Researcher: The target is SsrA-binding protein, with this sequence: MGEHVIALNKKAKFNYEILETWEAGIELYGPEIKSIRNHEANIAEAFILIRKKEAFLINANIKKYDYANFVKGIDPLRTRKLLLHKKEINKILKRVMLEKLTIVPLRLYLKGNYAKLEIGLGRGKKIHDKRETIKKRDIERKEMRKYKY

The starting binder is an antibody Fv: VH: DVQLQESGPSLVKPSQTLSLTCSVTGDSITSRAWSWIRKFPGNRLEYMGYVFNKDNKYYNPSLKSRISITRDTSKNQYYLDLNSVTTEDTATYYCANYSGDYWGQGTLVTVSA VL: DIVLTQSPATLSVTPGNSVSLSCRASQSVILLLHWYQQKSHESPRLLIKAASQRMSGIPSRFSGSGSGTDFTLSINSVETEDFGMYFCQQALESPRTFGGGTKLEIK

Backbone model:
Amino acid sequence: MGEHVIALNKKAKFNYEILETWEAGIELYGPEIKSIRNHEANIAEAFILIRKKEAFLINANIKKYDYANFVKGIDPLRTRKLLLHKKEINKILKRVMLEKLTIVPLRLYLKGNYAKLEIGLGRGKKIHDKRETIKKRDIERKEMRKYKY
Amino acid sequence: DVQLQESGPSLVKPSQTLSLTCSVTGDSITSRAWSWIRKFPGNRLEYMGYVFNKDNKYYNPSLKSRISITRDTSKNQYYLDLNSVTTEDTATYYCANYSGDYWGQGTLVTVSA
Amino acid sequence: DIVLTQSPATLSVTPGNSVSLSCRASQSVILLLHWYQQKSHESPRLLIKAASQRMSGIPSRFSGSGSGTDFTLSINSVETEDFGMYFCQQALESPRTFGGGTKLEIK
């Protein structure tokens, strides 16, 4: 069975250079996997926090798949625990601290019967891209003035 | 860039329904969850709820059966309906995206006979 | 509901000095505590998300710290445009809740 992509964080690669990735499991309530299979999930505003060597997925929207009389009041945007090996969490924390990187969710997908999240370590692009754009414009304007009649 | 603008009446009588519209520009209403928040006199803020789509919403239990948040994708708008209002519903009402990056300017709604 | 208690209620400061605002949660919110600024006649502005992550466009004099139940917003060298209300918000449990606010005013 191949991977079946359910949702993308489209802005992640616009904002970050992705340096390393991992596959995480997601701790779900039983009905949530059905919503994911139906593409009723969104990670566009999602982000990841790590505390006390546990990783959490924040602002991931998974529609409550509500057969009548099942769980009521579940918030589709509830915080969910990510399933990673402790060695992976330790590596991520070390790199975030030493290299000043950000951990970002990239894509939500199905791998067989399981929902998985690809997460990445990213280096911010916006400051670098802005400086390079400004420098290019300044150089071009100076050269144009120099040779203008 | 994303902009939100609230519109609706500034005065509502007790027992009536308060209805507000949030117009969104610079982003599709379908791309994220959208919230209503209100600020009471005395600077107390209350999160009212959000809508992502018809089947994907959350309402503050304190508002329970009185609140409805809906959207219209063709107009790129979402709405607040708050039933059976009392003077205690007097507040400034804000629309915002769920993450809180973008807020409308707010609209004061007074509930008074 | 998770109750957030902000202290002090009012903080008077001379521009150029530094201040710290406190937010205490009735139970752990992990790191899911956000800080908003609201000036007179304006909508709230998100300053810090998730305890310490400063939003784009927010001056570096603003910083957040803490975890669990105790959180702090620090403003290093307060400027005149910083006066106004500051609210914390927890986003761990639904419904999200806000603190009662701290008013930052000129001394």

What does the site look like?

Modeller: The structures and outcomes here all come from computation, not from measurements of binding. Antibody residues carry HC or LC for heavy or light chain and are numbered sequentially along each chain; residues with no prefix are the target's.

The LC covers a largely hydrophobic strand surface formed by F47, L49, F56 and I58, with R51 alongside. The HC meets more polar loops, including N42, E45, N61, K63 and D75. The starting Fv is our first baseline, and any mutant that improves on the baseline replaces it.

Researcher: What happens with LC L32F/L92I?

Modeller: LC L32, in CDR-L1, rests against F47, L49, I58 and T79, while LC L92, in CDR-L3, touches T79. The pair is predicted to destabilize the complex greatly, leaving no reliable binding arrangement. The phenyl ring may crowd the strands, or isoleucine's branching may fit poorly, but this mutant cannot separate the two.

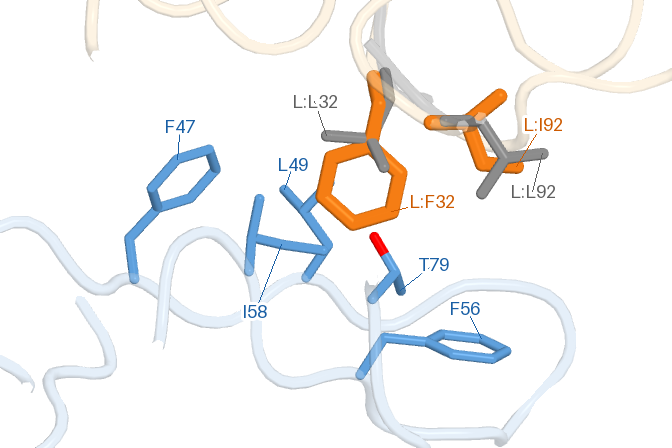
LC L32F/L92I is laid onto the baseline pose near F47, L49, I58 and T79, with old side chains gray, new ones orange and target residues blue. The close-ups each come from a single predicted structure, whose polar contacts are dashed; a bond that most other predictions lack is treated as absent in the text.

Researcher: And HC N56T/LC L32V?

Modeller: HC N56, in CDR-H2, hydrogen-bonds to N61 and lies against K63 and P76; LC L32 sits on the hydrophobic patch. This mutant scores far below the baseline, and its placement is uncertain. Both new side chains are shorter and may fall short of their partners, though either substitution could be responsible.

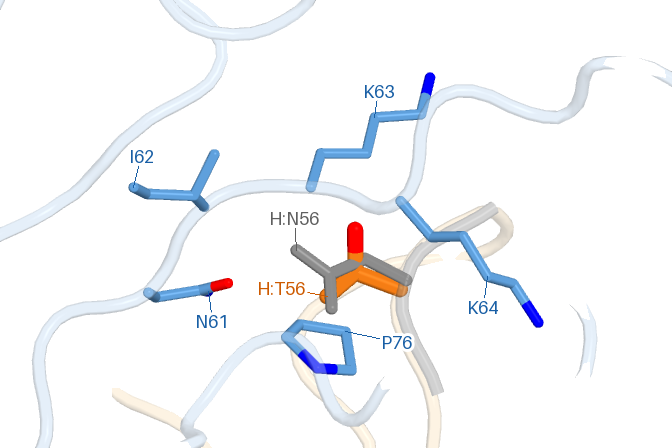
HC N56T is shown with target N61, K63 and P76.

Researcher: What does HC N97E do?

Modeller: The original asparagine, in CDR-H3, hydrogen-bonds to E45. Replacing it brings a large predicted loss, with no dependable pose. Glutamate probably puts a repelling negative charge beside E45, where the amide could donate a hydrogen bond.

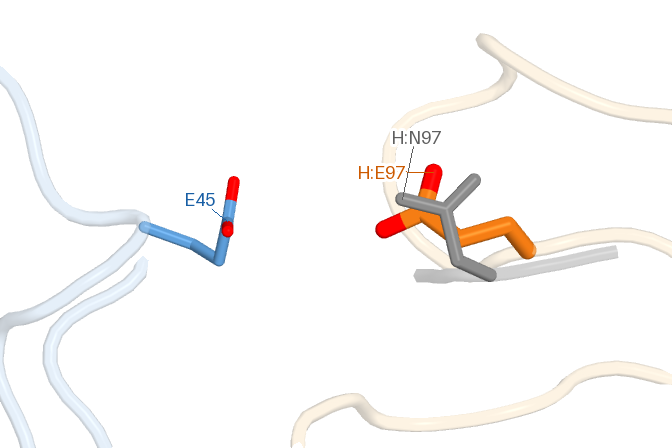
HC N97E is shown beside target E45.

Researcher: How does LC L32Y fare?

Modeller: This replaces the leucine touching F47, L49, I58 and T79, and it scores far below the baseline. The new contacts cannot be assigned with confidence. A rigid, hydroxyl-bearing ring is probably too bulky for a space that accommodates leucine.

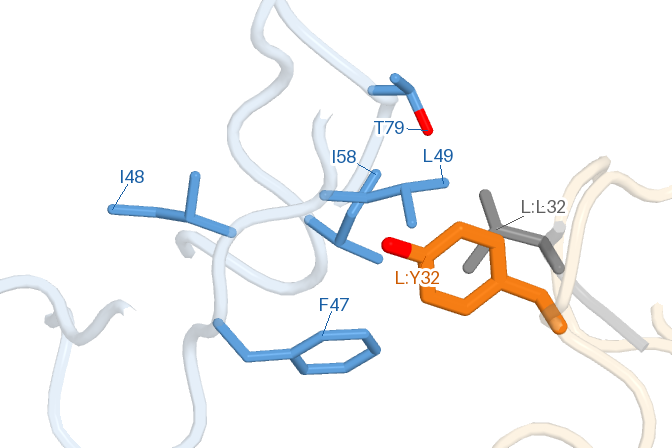
LC L32Y is shown among target F47, L49, I58 and T79.

Researcher: What about HC F52V?

Modeller: HC F52, in CDR-H2, lies against N42 and N61. Valine is predicted to destabilize the complex, though less severely than the preceding substitutions. No trustworthy pose emerges, but the small side chain plausibly cannot span both asparagines as the flat ring does.

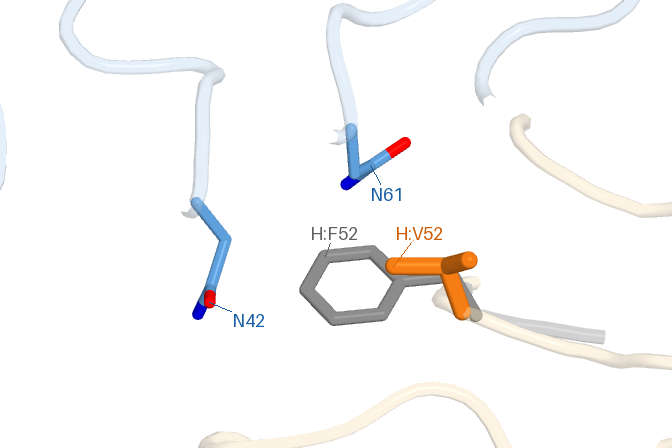
HC F52V is shown with target N42 and N61.

Researcher: And LC L32F by itself?

Modeller: The leucine on the hydrophobic patch changes while LC L92 stays. The result is a large predicted loss, again without a settled pose. LC L32F is therefore enough to account for the earlier LC L32F/L92I result, leaving the effect of LC L92I unknown. Since phenylalanine and tyrosine fare alike, ring size or shape is a likelier cause than the hydroxyl.

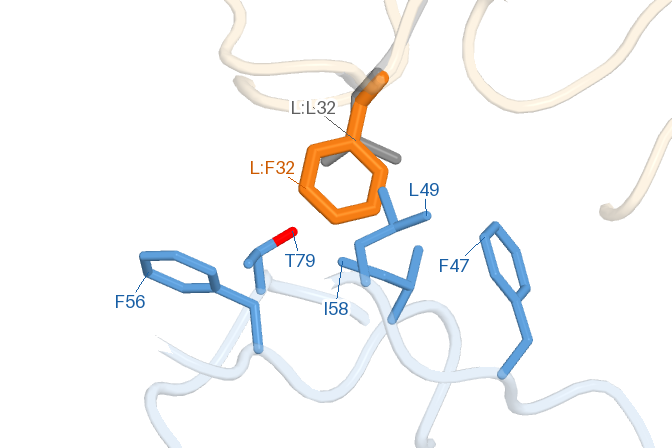
LC L32F is laid onto the baseline pose near target F47, L49, I58 and T79.

Researcher: What comes of HC Y58I?

Modeller: HC Y58, in CDR-H2, leans on D75. The mutant scores about level with the baseline, which stays. Isoleucine touches D75 and also P76, but hydrogen bonds disappear between HC Y50 and the L77 backbone and between LC S94 and D75. The added packing may offset those losses.

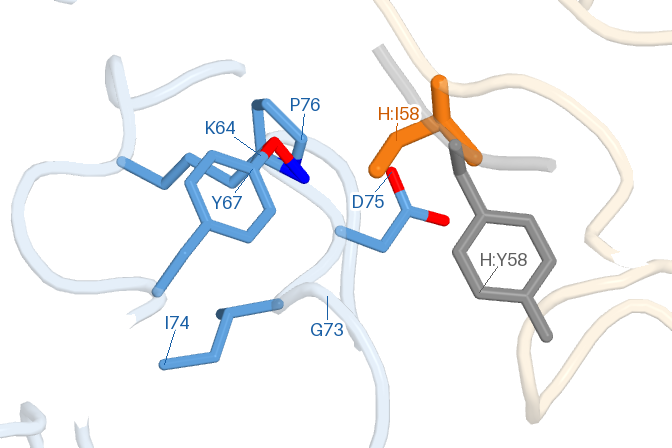
HC Y58I is shown near target K64, D75 and P76.

Researcher: How about HC S31D?

Modeller: This CDR-H1 serine only grazes N42 and A44. Aspartate gives a large predicted gain, and the mutant becomes the baseline. The new side chain lightly touches K10, N42 and A44. Elsewhere, HC D101 no longer sits close to the like-charged E45, while HC N97 loses its hydrogen bond to E45 and HC N56 its packing against K63. Attraction to K10 or reduced repulsion at E45 might contribute, but these contacts do not explain so large a gain.

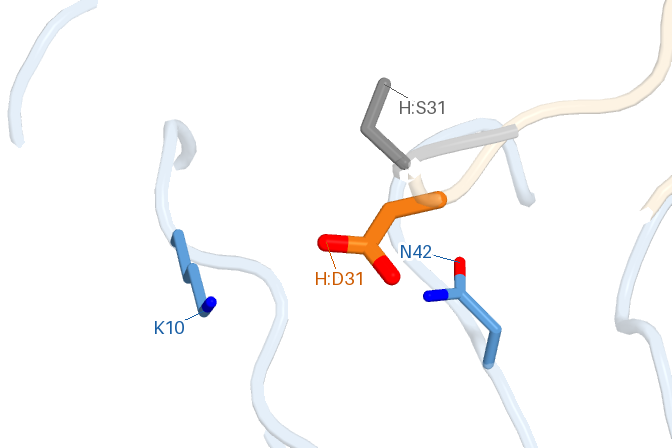
HC S31D is shown with target K10 and N42.

Researcher: What does LC L31W do on that baseline?

Modeller: LC L31, in CDR-L1, rests against R51. Tryptophan is predicted to destabilize the complex severely, and the Fv cannot be placed reliably. Although an indole can stack on arginine, there may be too little room for one here.

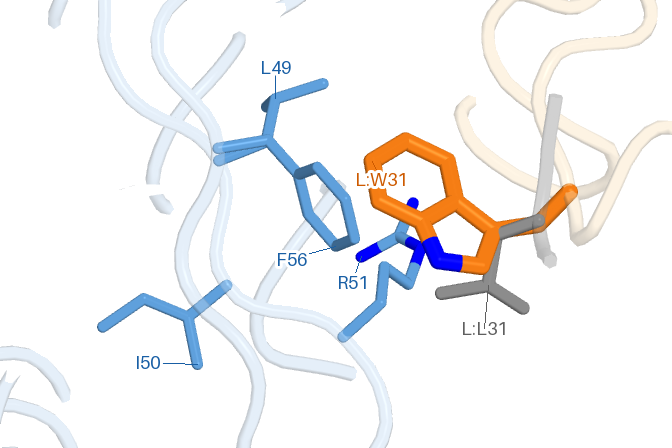
LC L31W is shown near target L49, R51 and F56.

Researcher: And LC L31R/S94K?

Modeller: LC L31 touches R51, and LC S94, in CDR-L3, contacts and hydrogen-bonds to D75. Together the substitutions score far below the baseline, with no clear binding arrangement. Arginine may repel R51, and lysine may be too long to replace serine's hydrogen bond despite complementing D75 in charge. Their separate effects are unresolved.

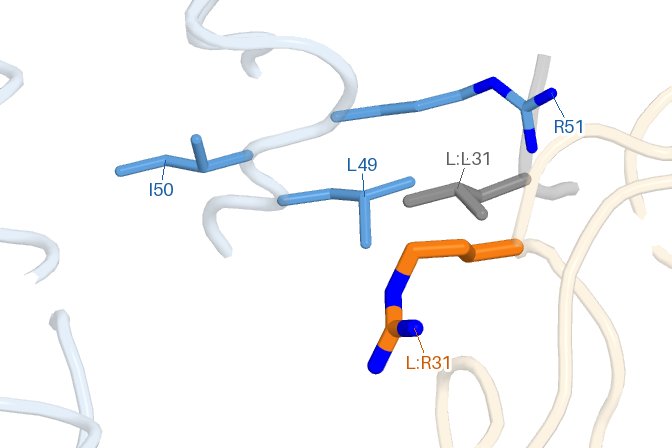
LC L31R is shown beside target L49, I50 and R51.

Researcher: What happens with LC L92F?

Modeller: The leucine here sits against T79. Phenylalanine is predicted to stabilize the complex, so it joins HC S31D in the baseline. The ring keeps the T79 contact, and framework residue LC K49 now reaches F47, while HC R32 stops packing against E45. A broader side chain may cover T79 better or subtly reseat the LC.

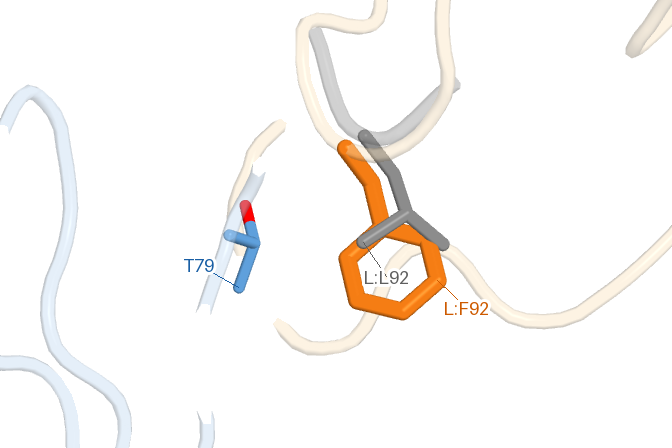
LC L92F is shown with target T79.

Researcher: How does LC L31G compare?

Modeller: In the current baseline, LC L31 lies against L49. Removing its side chain leaves the prediction essentially unchanged, and leucine stays. Glycine only brushes L49 and R51. LC I30 picks up contact with L49 as LC A50 loses it, and framework residue LC S67 loses its packing and hydrogen bond with R51. The position seems to tolerate lost bulk better than added bulk, perhaps because its neighbour compensates.

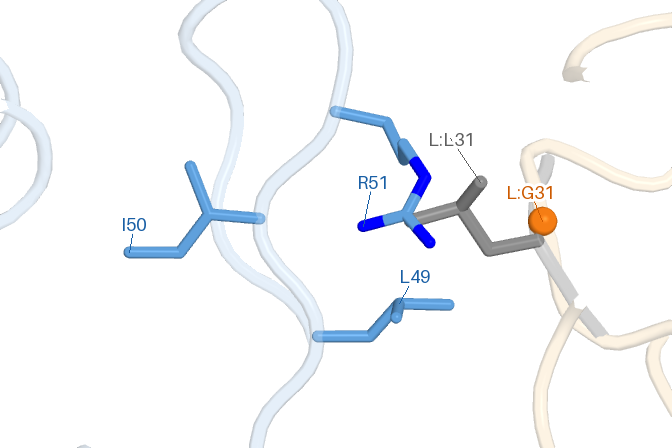
LC L31G is shown near target L49, I50 and R51.

Researcher: What about HC D31R?

Modeller: HC D31 now makes only a glancing contact with N42. Reversing its charge brings neither a clear predicted gain nor a loss, so aspartate is kept. Arginine finds no consistent partner, although HC F52 gains packing and HC N56 a hydrogen bond with Y149. Those contacts may compensate, but the result argues against negative charge alone explaining the gain from HC S31D.

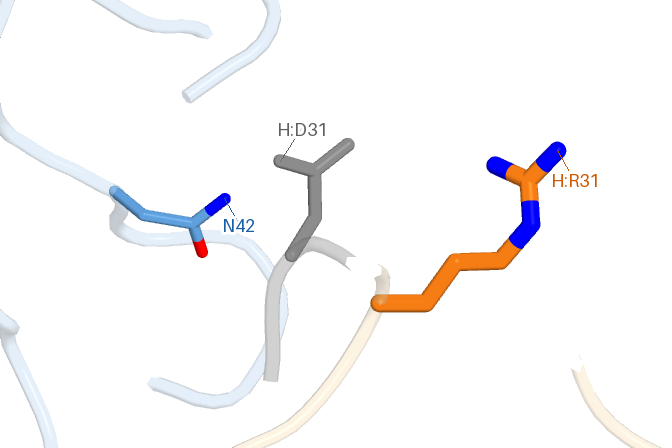
HC D31R is shown with target N42.

Researcher: And HC A33S/K57N?

Modeller: HC A33, in CDR-H1, scarcely reaches L77, and HC K57, in CDR-H2, skims K64 and P76. The mutant scores above the baseline, and both substitutions are carried forward. HC S33 makes a backbone hydrogen bond to E45, and HC N57 makes one to K64. HC D31 also hydrogen-bonds to N42, HC R32 again lies against E45, and HC N56 regains packing with K63 as HC D55 loses it. The loops may be settling into a better fit, though neither substitution can be credited alone.

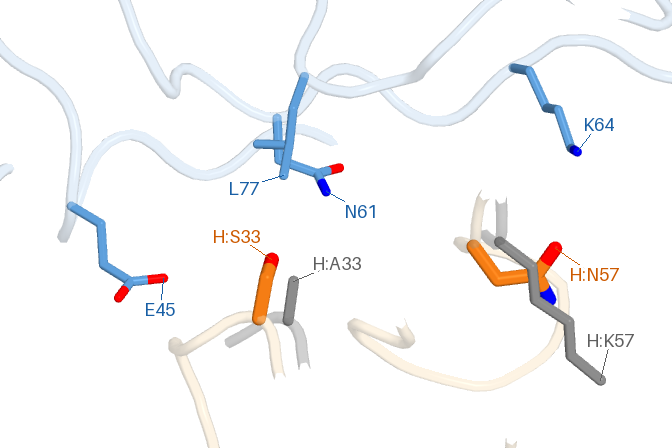
HC A33S/K57N is shown with target E45, N61, K64 and L77.

Researcher: What does LC A50S change?

Modeller: This CDR-L2 alanine touches L49. Serine scores about the same, so the baseline holds. It keeps the L49 contact, while LC S28 gains a hydrogen bond to R51 and LC L31 loses its packing there. Either small side chain appears to fit.

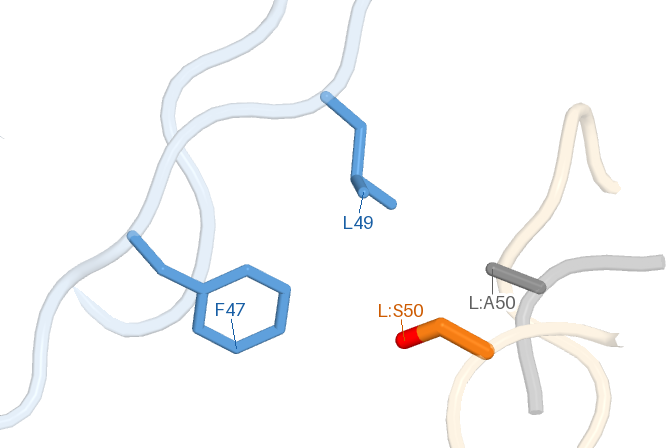
LC A50S is shown beside target F47 and L49.

Researcher: And HC Y58L?

Modeller: The tyrosine still rests against D75. Leucine makes no appreciable predicted difference and is not adopted. It also contacts D75, which, together with HC Y58I, suggests that neither the ring nor its hydroxyl is essential.

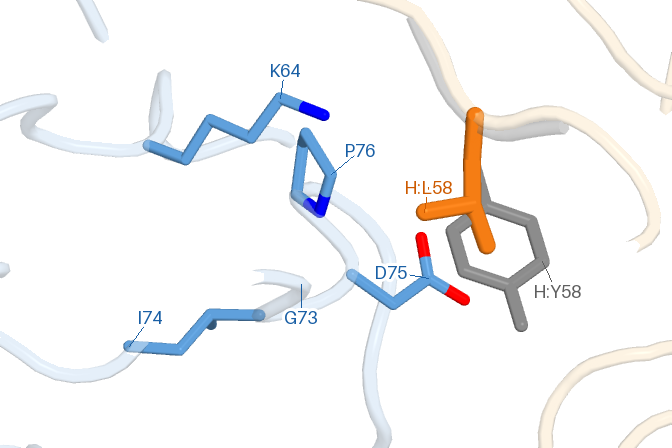
HC Y58L is shown near target K64, D75 and P76.

Researcher: Which design is best overall?

Modeller: The Fv with HC S31D/A33S/K57N and LC L92F scores far above the start and has a confidently predicted interface. Its sequence is: VH: DVQLQESGPSLVKPSQTLSLTCSVTGDSITDRSWSWIRKFPGNRLEYMGYVFNKDNNYYNPSLKSRISITRDTSKNQYYLDLNSVTTEDTATYYCANYSGDYWGQGTLVTVSA VL: DIVLTQSPATLSVTPGNSVSLSCRASQSVILLLHWYQQKSHESPRLLIKAASQRMSGIPSRFSGSGSGTDFTLSINSVETEDFGMYFCQQAFESPRTFGGGTKLEIK

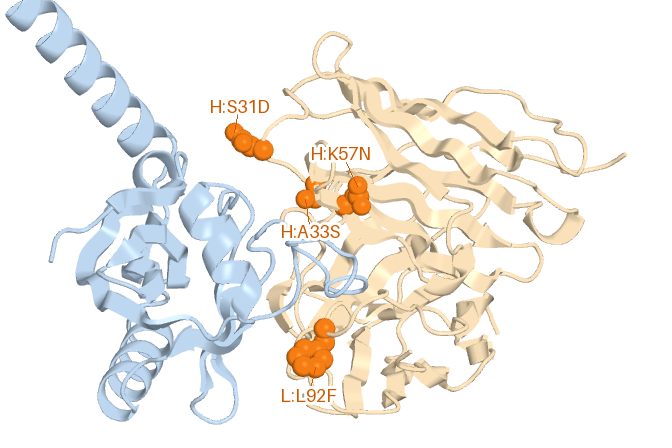
The whole final complex is shown with the target pale blue, the binder pale orange and the side chains that differ from the start as orange spheres.

Researcher: What does this target want from a binder?

Modeller: On the strands, the predictions favor leucine at LC 32 against F47, L49 and I58, with phenylalanine at LC 92 covering nearby T79. On the loops, they favor an aromatic ring at HC 52 across N42 and N61, and the HC S33 and HC N57 pair with its backbone hydrogen bonds. HC Y50, HC N56, HC Y98 and LC S94 also carry the modelled interface, though no mutant isolates their roles.

Aspartate is favored over serine at HC 31, with arginine doing about as well as aspartate, for unclear reasons. There is latitude for tyrosine, leucine or isoleucine at HC 58, alanine or serine at LC 50, and leucine or glycine at LC 31. The predictions argue against aromatic rings at LC 32, tryptophan at LC 31, shrinking HC 52 to valine, and glutamate at HC 97 facing E45.